# Interface edits in an antibody Fv against a probable DNA methyltransferase

The target sequence comes from a Planctomycetota protein described as a probable site-specific DNA-methyltransferase (cytosine-specific) and putative transcriptional regulator.

Target: MRVEKLSDYVKVAEAAEILGVAQATLRIWAEDGKIPMHRNPANGYRLFRRADLERFLEEVAKPLKPR

Starting Fv, with heavy and light chains each numbered sequentially: VH: QVQLQQSGPRLVRPSQTLSLTCAISGDSINSGISLWSWIRQSPSRGLEWLGRTIYMSRWTNDYAVSVKSRITVNPDTSRNQFTLQLNSVTPEDTALYYCARNANIDDDDVYDAFGYWGQGTLVTVSS VL: QSALTQPASVSGSPGQSITISCTGTSSDFGDDDTVNWYQQHPDKAPKVLLYEDSKRLSGVSSRFSGSKSGNTASLTISGLQAEDQADYHCSSLISRSSYVFGGGTKLTVL

This is the structural model for those sequences.
């Protein structure tokens, strides 16, 4: 099992850029529980795990089931 | 074009409830992600955000800590409007009250800056 | 007491550049918080100029520019014009229960 490092996370500006949305949109989604948000205990910065951002984009890429 | 039109009384007595209405035209209050806020302005305090209601498949509210115990913001989708109720007012609640909506990029992406404002309602709290 | 501090007033002559500062005073405000800028003429509601520190809203003149470093954001107005005479406010979304405005800066065009 790999131990997570801070390099596995990005700050809010980079996370928003990865998702292609405004920073306010990402922060609102996170506050509503739509995407996990963390904080750096040393400085309080918002952190987003790269894997969670990738998973979010993977869900967007899934086509809807045919009816 | 989204427009916000305010209504409500201009004089409220101390200890009573201040109630204001913001009617929306040009879009539905629940179409896409939108932040619907109340903001007030006074010479002594400047601009002060009071709270918001937001629609994302359901309505949720966020209130400023300074007024959280006294404030309610309610959406009304059937009338395409939202309201402010501020209980137990004192003369320190005298201010110019605005309703506002965030600026938006599209239906799914928003800024936290307020791009649309009502005309303002000067509310005096006095005996 | 505002969590964002602005100078009370600044002045400049037509054609000059001026800068208005906005400095966070709360431990909750930091590098990963963004700043918005508003212009407010007398008897009117504020109008958004900049969001996310430096991005201009559509239709806002390129004479308005912004930056942020650490706890301090700056609005710069180049090529100052008479109609730029107004109050200017910074703001930031700190948390779900904290959206704050600076105290405002009155710009006088001499």
């Amino acid at each position: 099992m790999r131990v997570e490092k801070l390099s596995d996370y990005v700050k809010v500006a980079e996370a928003a850029e990865i998702l292609g949305v405004a920073q306010a949109t990402l922060r609102i989604w996170a506050e509503d529980g739509k995407i996990p948000m963390h904080r750096n205990p040393a400085n309080g910065y918002r952190l987003f795990r790269r894997a969670d951002l990738e998973r979010f984009l993977e869900e967007v890429a899934k086509p809807l089931k045919p009816r | 074009q989204v427009q916000l039109q305010q209504s409500g009384p201009r004089l409220v007595r101390p200890s009573q409830t201040l109630s204001l209405t913001c009617a929306i035209s040009g879009d539905s209050i629940n179409s896409g992600i939108s932040l619907w806020s109340w903001i007030r302005q006074s010479p002594s305090r400047g601009l002060e955000w009071l709270g918001r209601t937001i629609y994302m498949s359901r309505w949720t509210n966020d209130y400023a800590v300074s007024v959280k115990s006294r404030i309610t913001v309610n959406p009304d989708t059937s009338r395409n409007q939202f309201t402010l109720q501020l209980n137990s007012v004192t003369p320190e609640d005298t201010a110019l009250y605005y309703c506002a909506r965030n600026a938006n990029i599209d239906d799914d992406d928003v800024y936290d800056a307020f791009g649309y404002w009502g005309q303002g309602t000067l509310v005096t709290v006095s005996s | 007491q505002s969590a964002l501090t602005q100078p009370a007033s600044v002045s400049g002559s037509p054609g000059q550049s001026i800068t208005i500062s906005c400095t966070g005073t709360s431990s909750d405000f930091g590098d990963d918080d963004t700043v918005n800028w508003y212009q407010q003429h007398p008897d009117k509601a504020p109008k958004v100029l900049l969001y996310e520190d430096s991005k201009r809203l559509s239709g806002v003149s390129s004479r308005f520019s912004g930056s942020k470093s650490g706890n301090t954001a700056s609005l710069t107005i180049s090529g100052l014009q008479a109609e730029d005479q107004a109050d200017y406010h910074c703001s930031s979304l700190i948390s779900r229960s904290s959206y704050v405005f600076g105290g405002g800066t009155k710009l006088t065009v001499l």

Every structure and outcome below is a computed prediction, and none rests on a binding measurement.

## 1. Heavy M56K

The starting Fv is the first template, the best design so far on which edits are made. M56K replaces heavy Met56, which lies against target Ile28 and Asp32. The candidate ranks far worse and has no reliable binding pose. Although lysine could pair with the aspartate, placing a charge beside hydrophobic Ile28 may cost more.

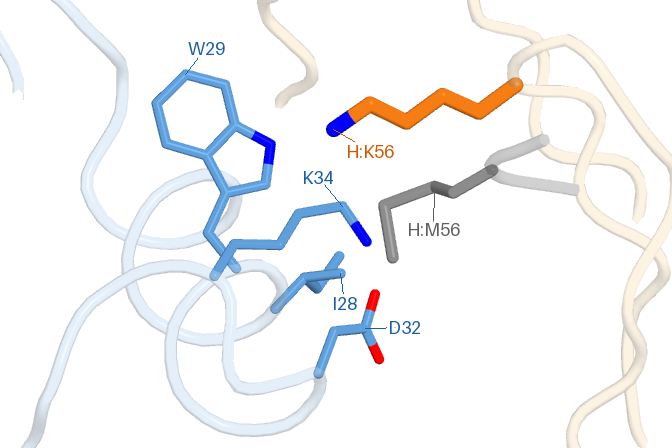
Heavy M56K, with the old side chain gray, the new one orange, and target Ile28, Trp29, Asp32 and Lys34 blue. These views use one predicted model apiece and draw its polar contacts as dashes; the discussion ignores those that don't recur across predictions.

## 2. Heavy D108E, light D32Y and D33P

Heavy Asp108 grazes target Thr25 and Trp29. Light Asp32 and Asp33 form salt bridges with target Arg46, and the former also contacts its backbone and target Tyr45. Together the edits are predicted to be very harmful, leaving the pose uncertain. Losing the negative charges around Arg46 is a plausible cause, though no edit is isolated.

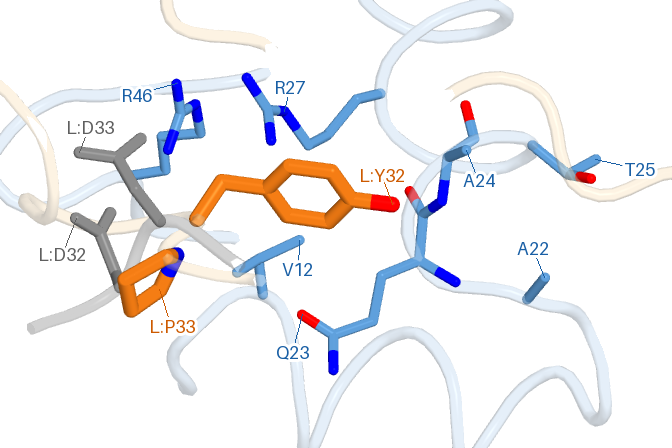
Light D32Y and D33P, overlaid on the template's pose near target Gln23, Arg27 and Arg46.

## 3. Heavy M56E

Glutamate replaces the heavy Met56 that touches target Ile28 and Asp32. This candidate ranks worse and cannot be placed confidently. Repulsion from target Asp32 may contribute, but the lysine result suggests that neither charge suits this partly hydrophobic site.

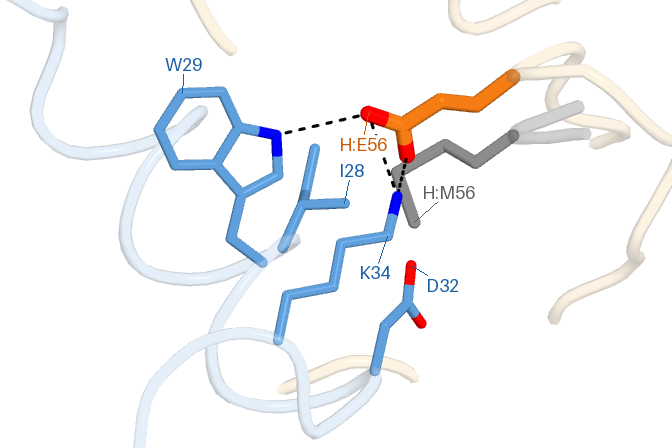
Heavy M56E beside target Ile28, Trp29, Asp32 and Lys34.

## 4. Heavy D109E

Heavy Asp109 rests on target Val21 and Ala22, hydrogen bonding to the Ala22 backbone and to Thr25. With glutamate here, the Fv is predicted to bind worse. Its pose is unresolved, but since the charge is unchanged, the extra methylene probably disturbs the hydrogen-bond geometry.

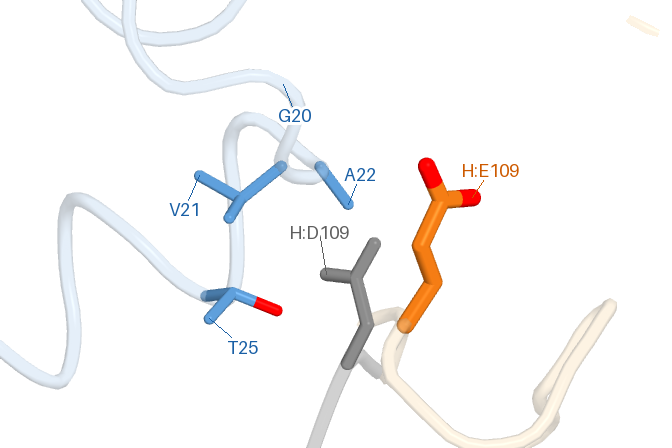
Heavy D109E with target Gly20, Val21, Ala22 and Thr25.

## 5. Light D32L

Leucine replaces light Asp32, which contacts target Tyr45 and both the backbone and charged group of Arg46. The candidate ranks far worse, with no dependable pose. Leucine is similar in shape but nonpolar, which points to the lost polar interactions.

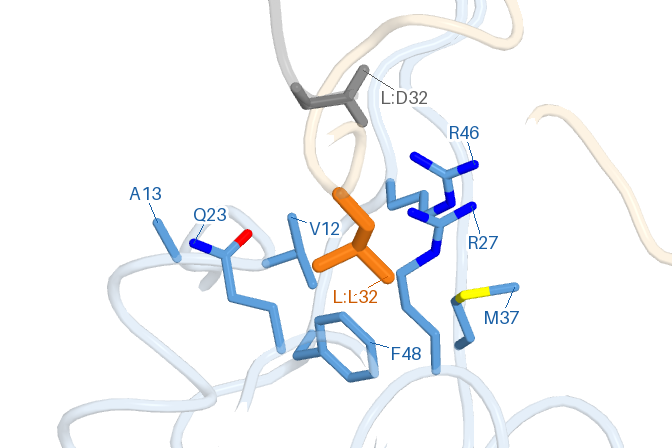
Light D32L, overlaid on the template's pose near target Val12, Arg27 and Arg46.

## 6. Heavy N104Q

This edit lengthens heavy Asn104, a CDR-H3 residue without persistent target contact. It is predicted to be helpful, and the candidate becomes the template. Heavy Gln104 has no steady partner on the target either, so direct contacts do not explain the gain.

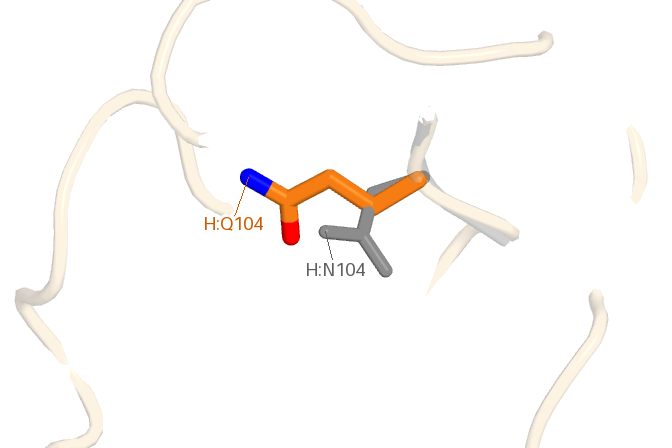
Heavy N104Q, with no target residue near enough to draw.

## 7. Heavy L35I and V110Y, light E52I

Heavy Leu35 touches target Ile28, the heavy Val110 backbone hydrogen bonds to target Thr25, and light Glu52 engages target Gln23. The combination ranks far worse and yields no clear pose. Altered packing or the lost glutamate hydrogen bond could be responsible.

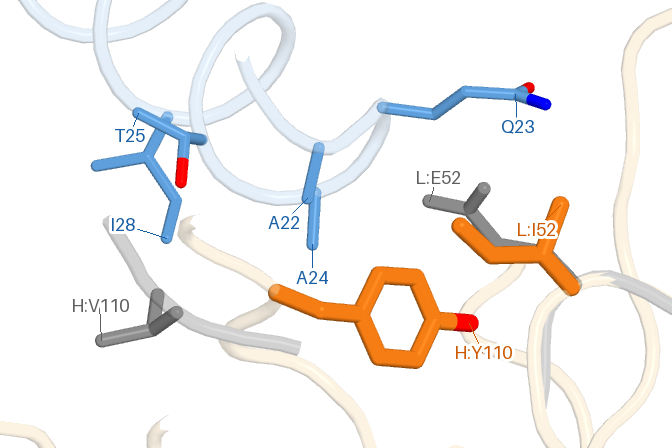
Heavy V110Y and light E52I, overlaid on the template's pose near target Gln23, Thr25 and Ile28.

## 8. Light E52M

Light Glu52, which lies against target Gln23 and hydrogen bonds to its backbone, now changes alone. Predicted binding is much worse, and the pose is uncertain. Methionine offers similar reach but accepts hydrogen bonds poorly, suggesting that the carboxylate matters.

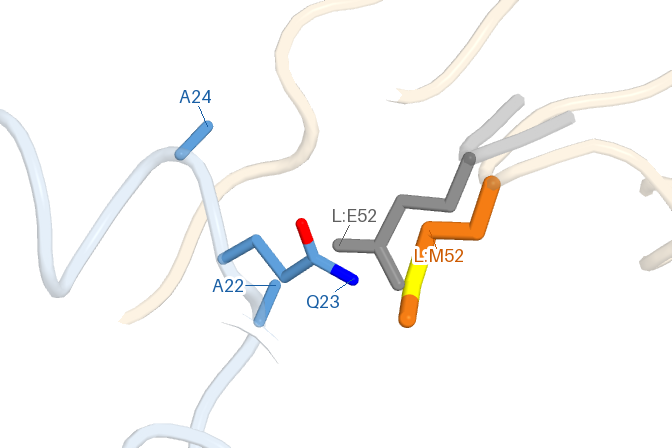
Light E52M beside target Ala22, Gln23 and Ala24.

## 9. Heavy R52S, light D32E and T34R

In this template heavy Arg52 has no stable target contact, light Asp32 engages target Tyr45 and Arg46, and light Thr34 brushes target Gln23. The candidate ranks far worse, without a trustworthy pose. The longer acid may fit poorly, or the new arginine may offset the negative charge facing Arg46.

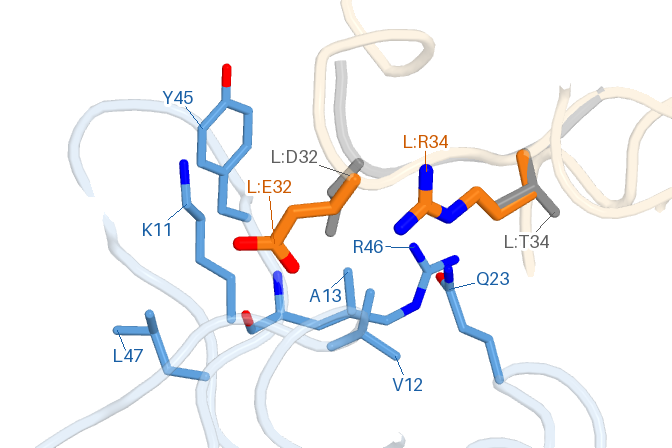
Light D32E and T34R, overlaid on the template's pose near target Gln23, Tyr45 and Arg46.

## 10. Heavy L35R, light D32W and R96A

Heavy Leu35 sits on target Ile28, light Asp32 pairs with target Arg46, and light Arg96 leans on target Glu31. Replacing them is predicted to be very harmful. No reliable complex emerges, perhaps because the edits bring charge to a hydrophobic patch while removing a salt bridge.

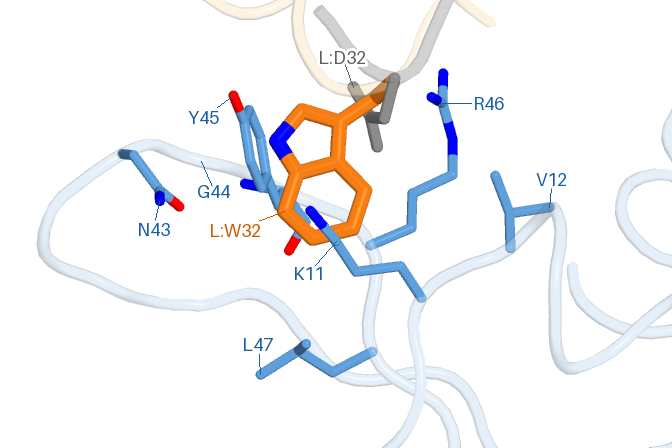
Light D32W, overlaid on the template's pose near target Val12, Tyr45 and Arg46.

## 11. Heavy D109Y and Y111V, light R96F

Heavy Asp109 hydrogen bonds to target Ala22 and Thr25, heavy Tyr111 rests on Ala22, and light Arg96 touches target Glu31. This candidate ranks far worse, and its placement is unclear. Losing Asp109 is a reasonable suspect given candidate 4, but the other edits may contribute.

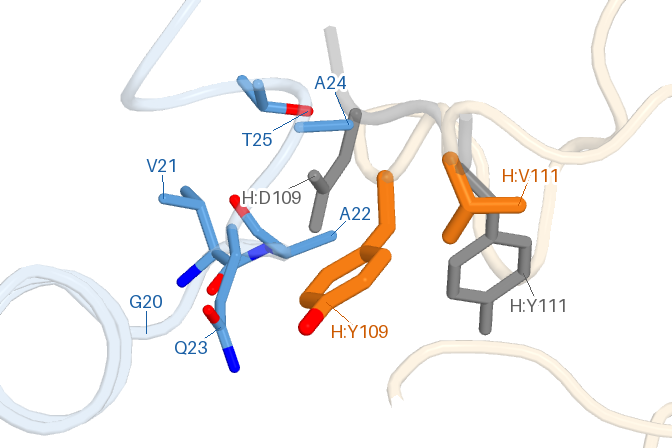
Heavy D109Y and Y111V, overlaid on the template's pose near target Val21, Ala22 and Thr25.

## 12. Heavy V110Y and D112F, light R96H

Heavy Val110, heavy Asp112 and light Arg96 contact target Thr25, Ala24 and Glu31, respectively. The edited Fv is predicted to bind much worse and finds no convincing pose. The added CDR-H3 rings may crowd the target helix, although the effects cannot be separated.

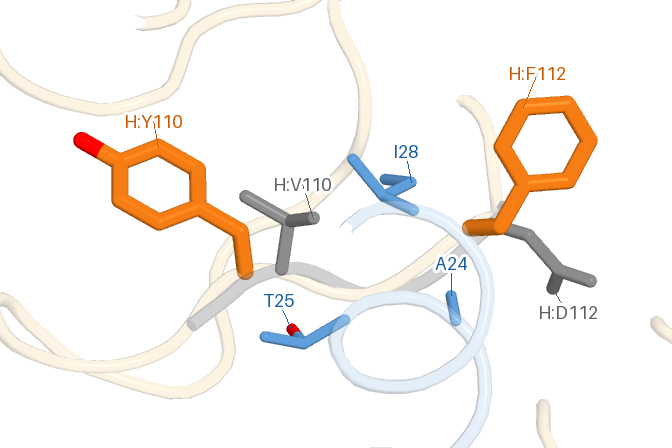
Heavy V110Y and D112F, overlaid on the template's pose near target Ala24, Thr25 and Ile28.

## 13. Heavy R58H, light D31N and D32S

Heavy Arg58 forms a salt bridge with target Asp32. Light Asp31 hydrogen bonds to target Tyr45, and light Asp32 pairs with target Arg46. The set ranks far worse, with an unresolved pose. All the replacements are polar, so polarity alone seems insufficient where charges had been matched.

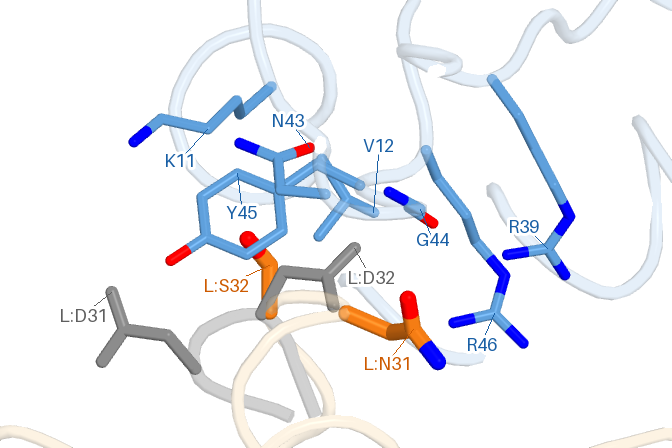
Light D31N and D32S near target Arg39, Tyr45 and Arg46.

## 14. Light D32W

Tryptophan replaces light Asp32 at target Tyr45 and Arg46, this time as the only edit. It is predicted to be very harmful, and no confident placement results. As with leucine, a hydrophobic side chain apparently cannot substitute for the salt bridge and hydrogen bond.

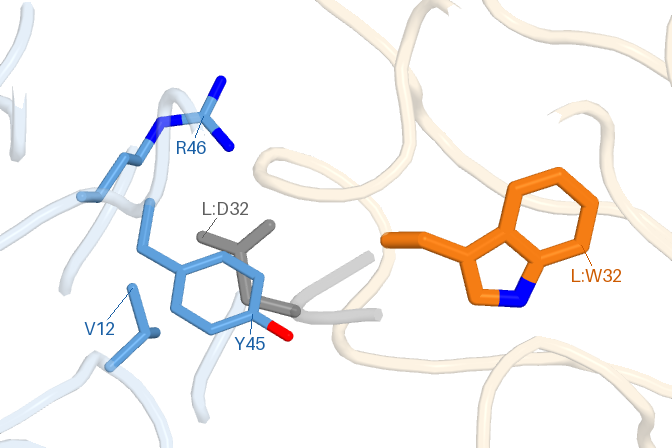
Light D32W beside target Val12, Tyr45 and Arg46.

## 15. Heavy M56N, I105L and Y111T

Heavy Met56 lies against target Ile28, Trp29 and Asp32. Heavy Ile105 grazes target Ala22, on which heavy Tyr111 rests. The candidate ranks better and becomes the template.

Heavy Asn56 keeps the Ile28 contact and hydrogen bonds to target Asp32, while heavy Leu105 and Thr111 only brush target Ala22 and Ala24, respectively. Heavy Asp112 trades its Ala24 contact for a salt bridge with target Arg27. Light Asp33 loses its bridge to target Arg46, and light Leu93 its backbone hydrogen bond to Arg27. The neutral amide and smaller threonine may both help, but neither is tested alone.

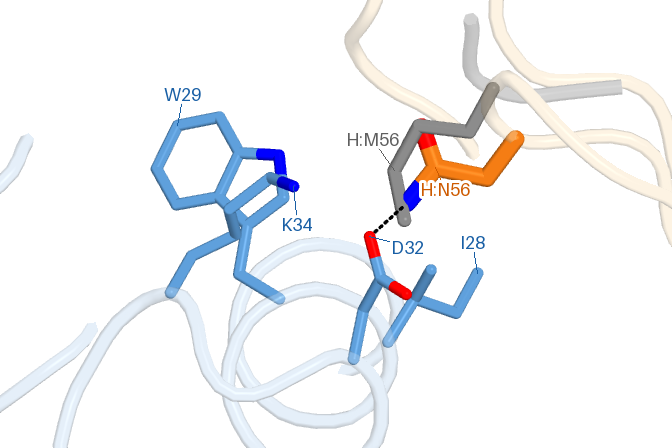
Heavy M56N beside target Ile28, Trp29, Asp32 and Lys34.

## 16. Heavy T111F

Phenylalanine replaces heavy Thr111, which only skims target Ala24. The result ranks far worse. Heavy Phe111 settles against target Ala22 and light Asp33 regains target Arg46, but heavy Arg58 loses its salt bridge with target Asp32. A ring here may shift the Fv, gaining local contact at a cost elsewhere.

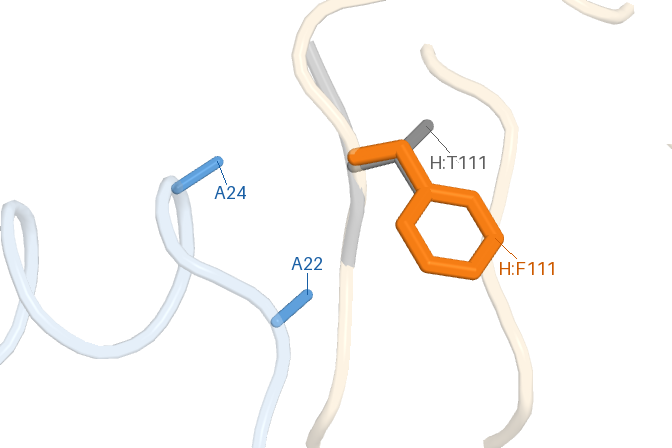
Heavy T111F with target Ala22 and Ala24.

## 17. Heavy I54L and D108F, light L93Y

Heavy Ile54 and light Leu93 lack persistent target contacts in the template, and heavy Asp108 grazes target Thr25 and Trp29. This candidate is predicted to bind better, and its edits are kept.

Heavy Leu54 now reaches target Ile28, light Tyr93 lies along target Arg27 and hydrogen bonds to Glu31, and heavy Phe108 stays peripheral. Target Arg46 gains a hydrogen bond with the light Asp32 backbone and recovers its bridge to light Asp33. These gains plausibly outweigh a new like-charge approach between heavy Arg52 and Arg27, though no single edit can be credited.

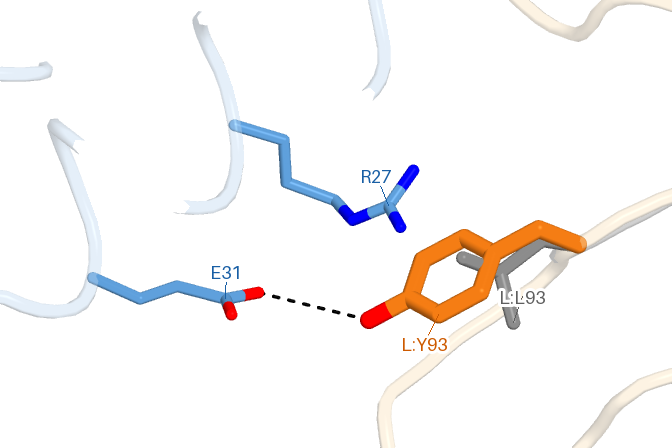
Light L93Y with target Arg27 and Glu31.

## Final design

Candidate 17 is the best overall and ranks far better than the start, with a moderately confident predicted interface. It carries heavy I54L, M56N, N104Q, I105L, D108F and Y111T, plus light L93Y.

Final Fv: VH: QVQLQQSGPRLVRPSQTLSLTCAISGDSINSGISLWSWIRQSPSRGLEWLGRTLYNSRWTNDYAVSVKSRITVNPDTSRNQFTLQLNSVTPEDTALYYCARNAQLDDFDVTDAFGYWGQGTLVTVSS VL: QSALTQPASVSGSPGQSITISCTGTSSDFGDDDTVNWYQQHPDKAPKVLLYEDSKRLSGVSSRFSGSKSGNTASLTISGLQAEDQADYHCSSYISRSSYVFGGGTKLTVL

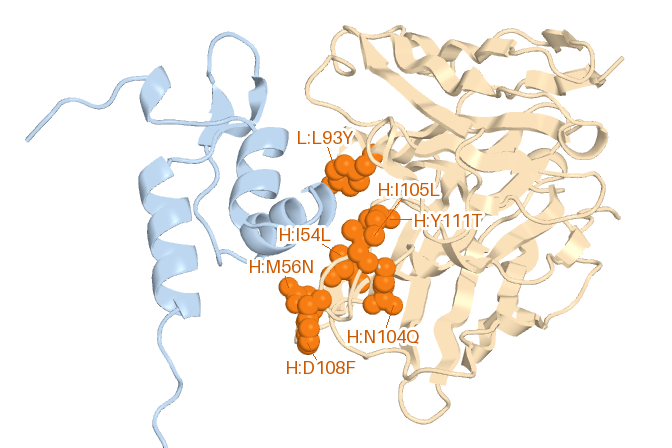
The final complex, with the target pale blue, the Fv pale orange and the changed side chains as orange spheres.

## What the target wants from a binder

The predictions favor light-chain aspartates at 31, 32 and 33 facing target Tyr45 and Arg46, with the strongest evidence for light Asp32. They also favor heavy Asp109 and light Glu52 as hydrogen-bond acceptors along target Ala22 to Thr25.

In the best model, hydrophobic heavy Ile33, Leu35 and Leu54 gather around target Ile28. Heavy Asn56 and Arg58 meet target Asp32, heavy Asp112 pairs with target Arg27, and light Tyr93 spans target Arg27 and Glu31. These preferences rest on contacts and combined edits, whereas heavy Gln104 helps alone for an unexplained reason.

The predictions argue against a charge at heavy 56, a longer acid at heavy 109, phenylalanine at heavy 111, and hydrophobic replacements for light Asp32 or Glu52.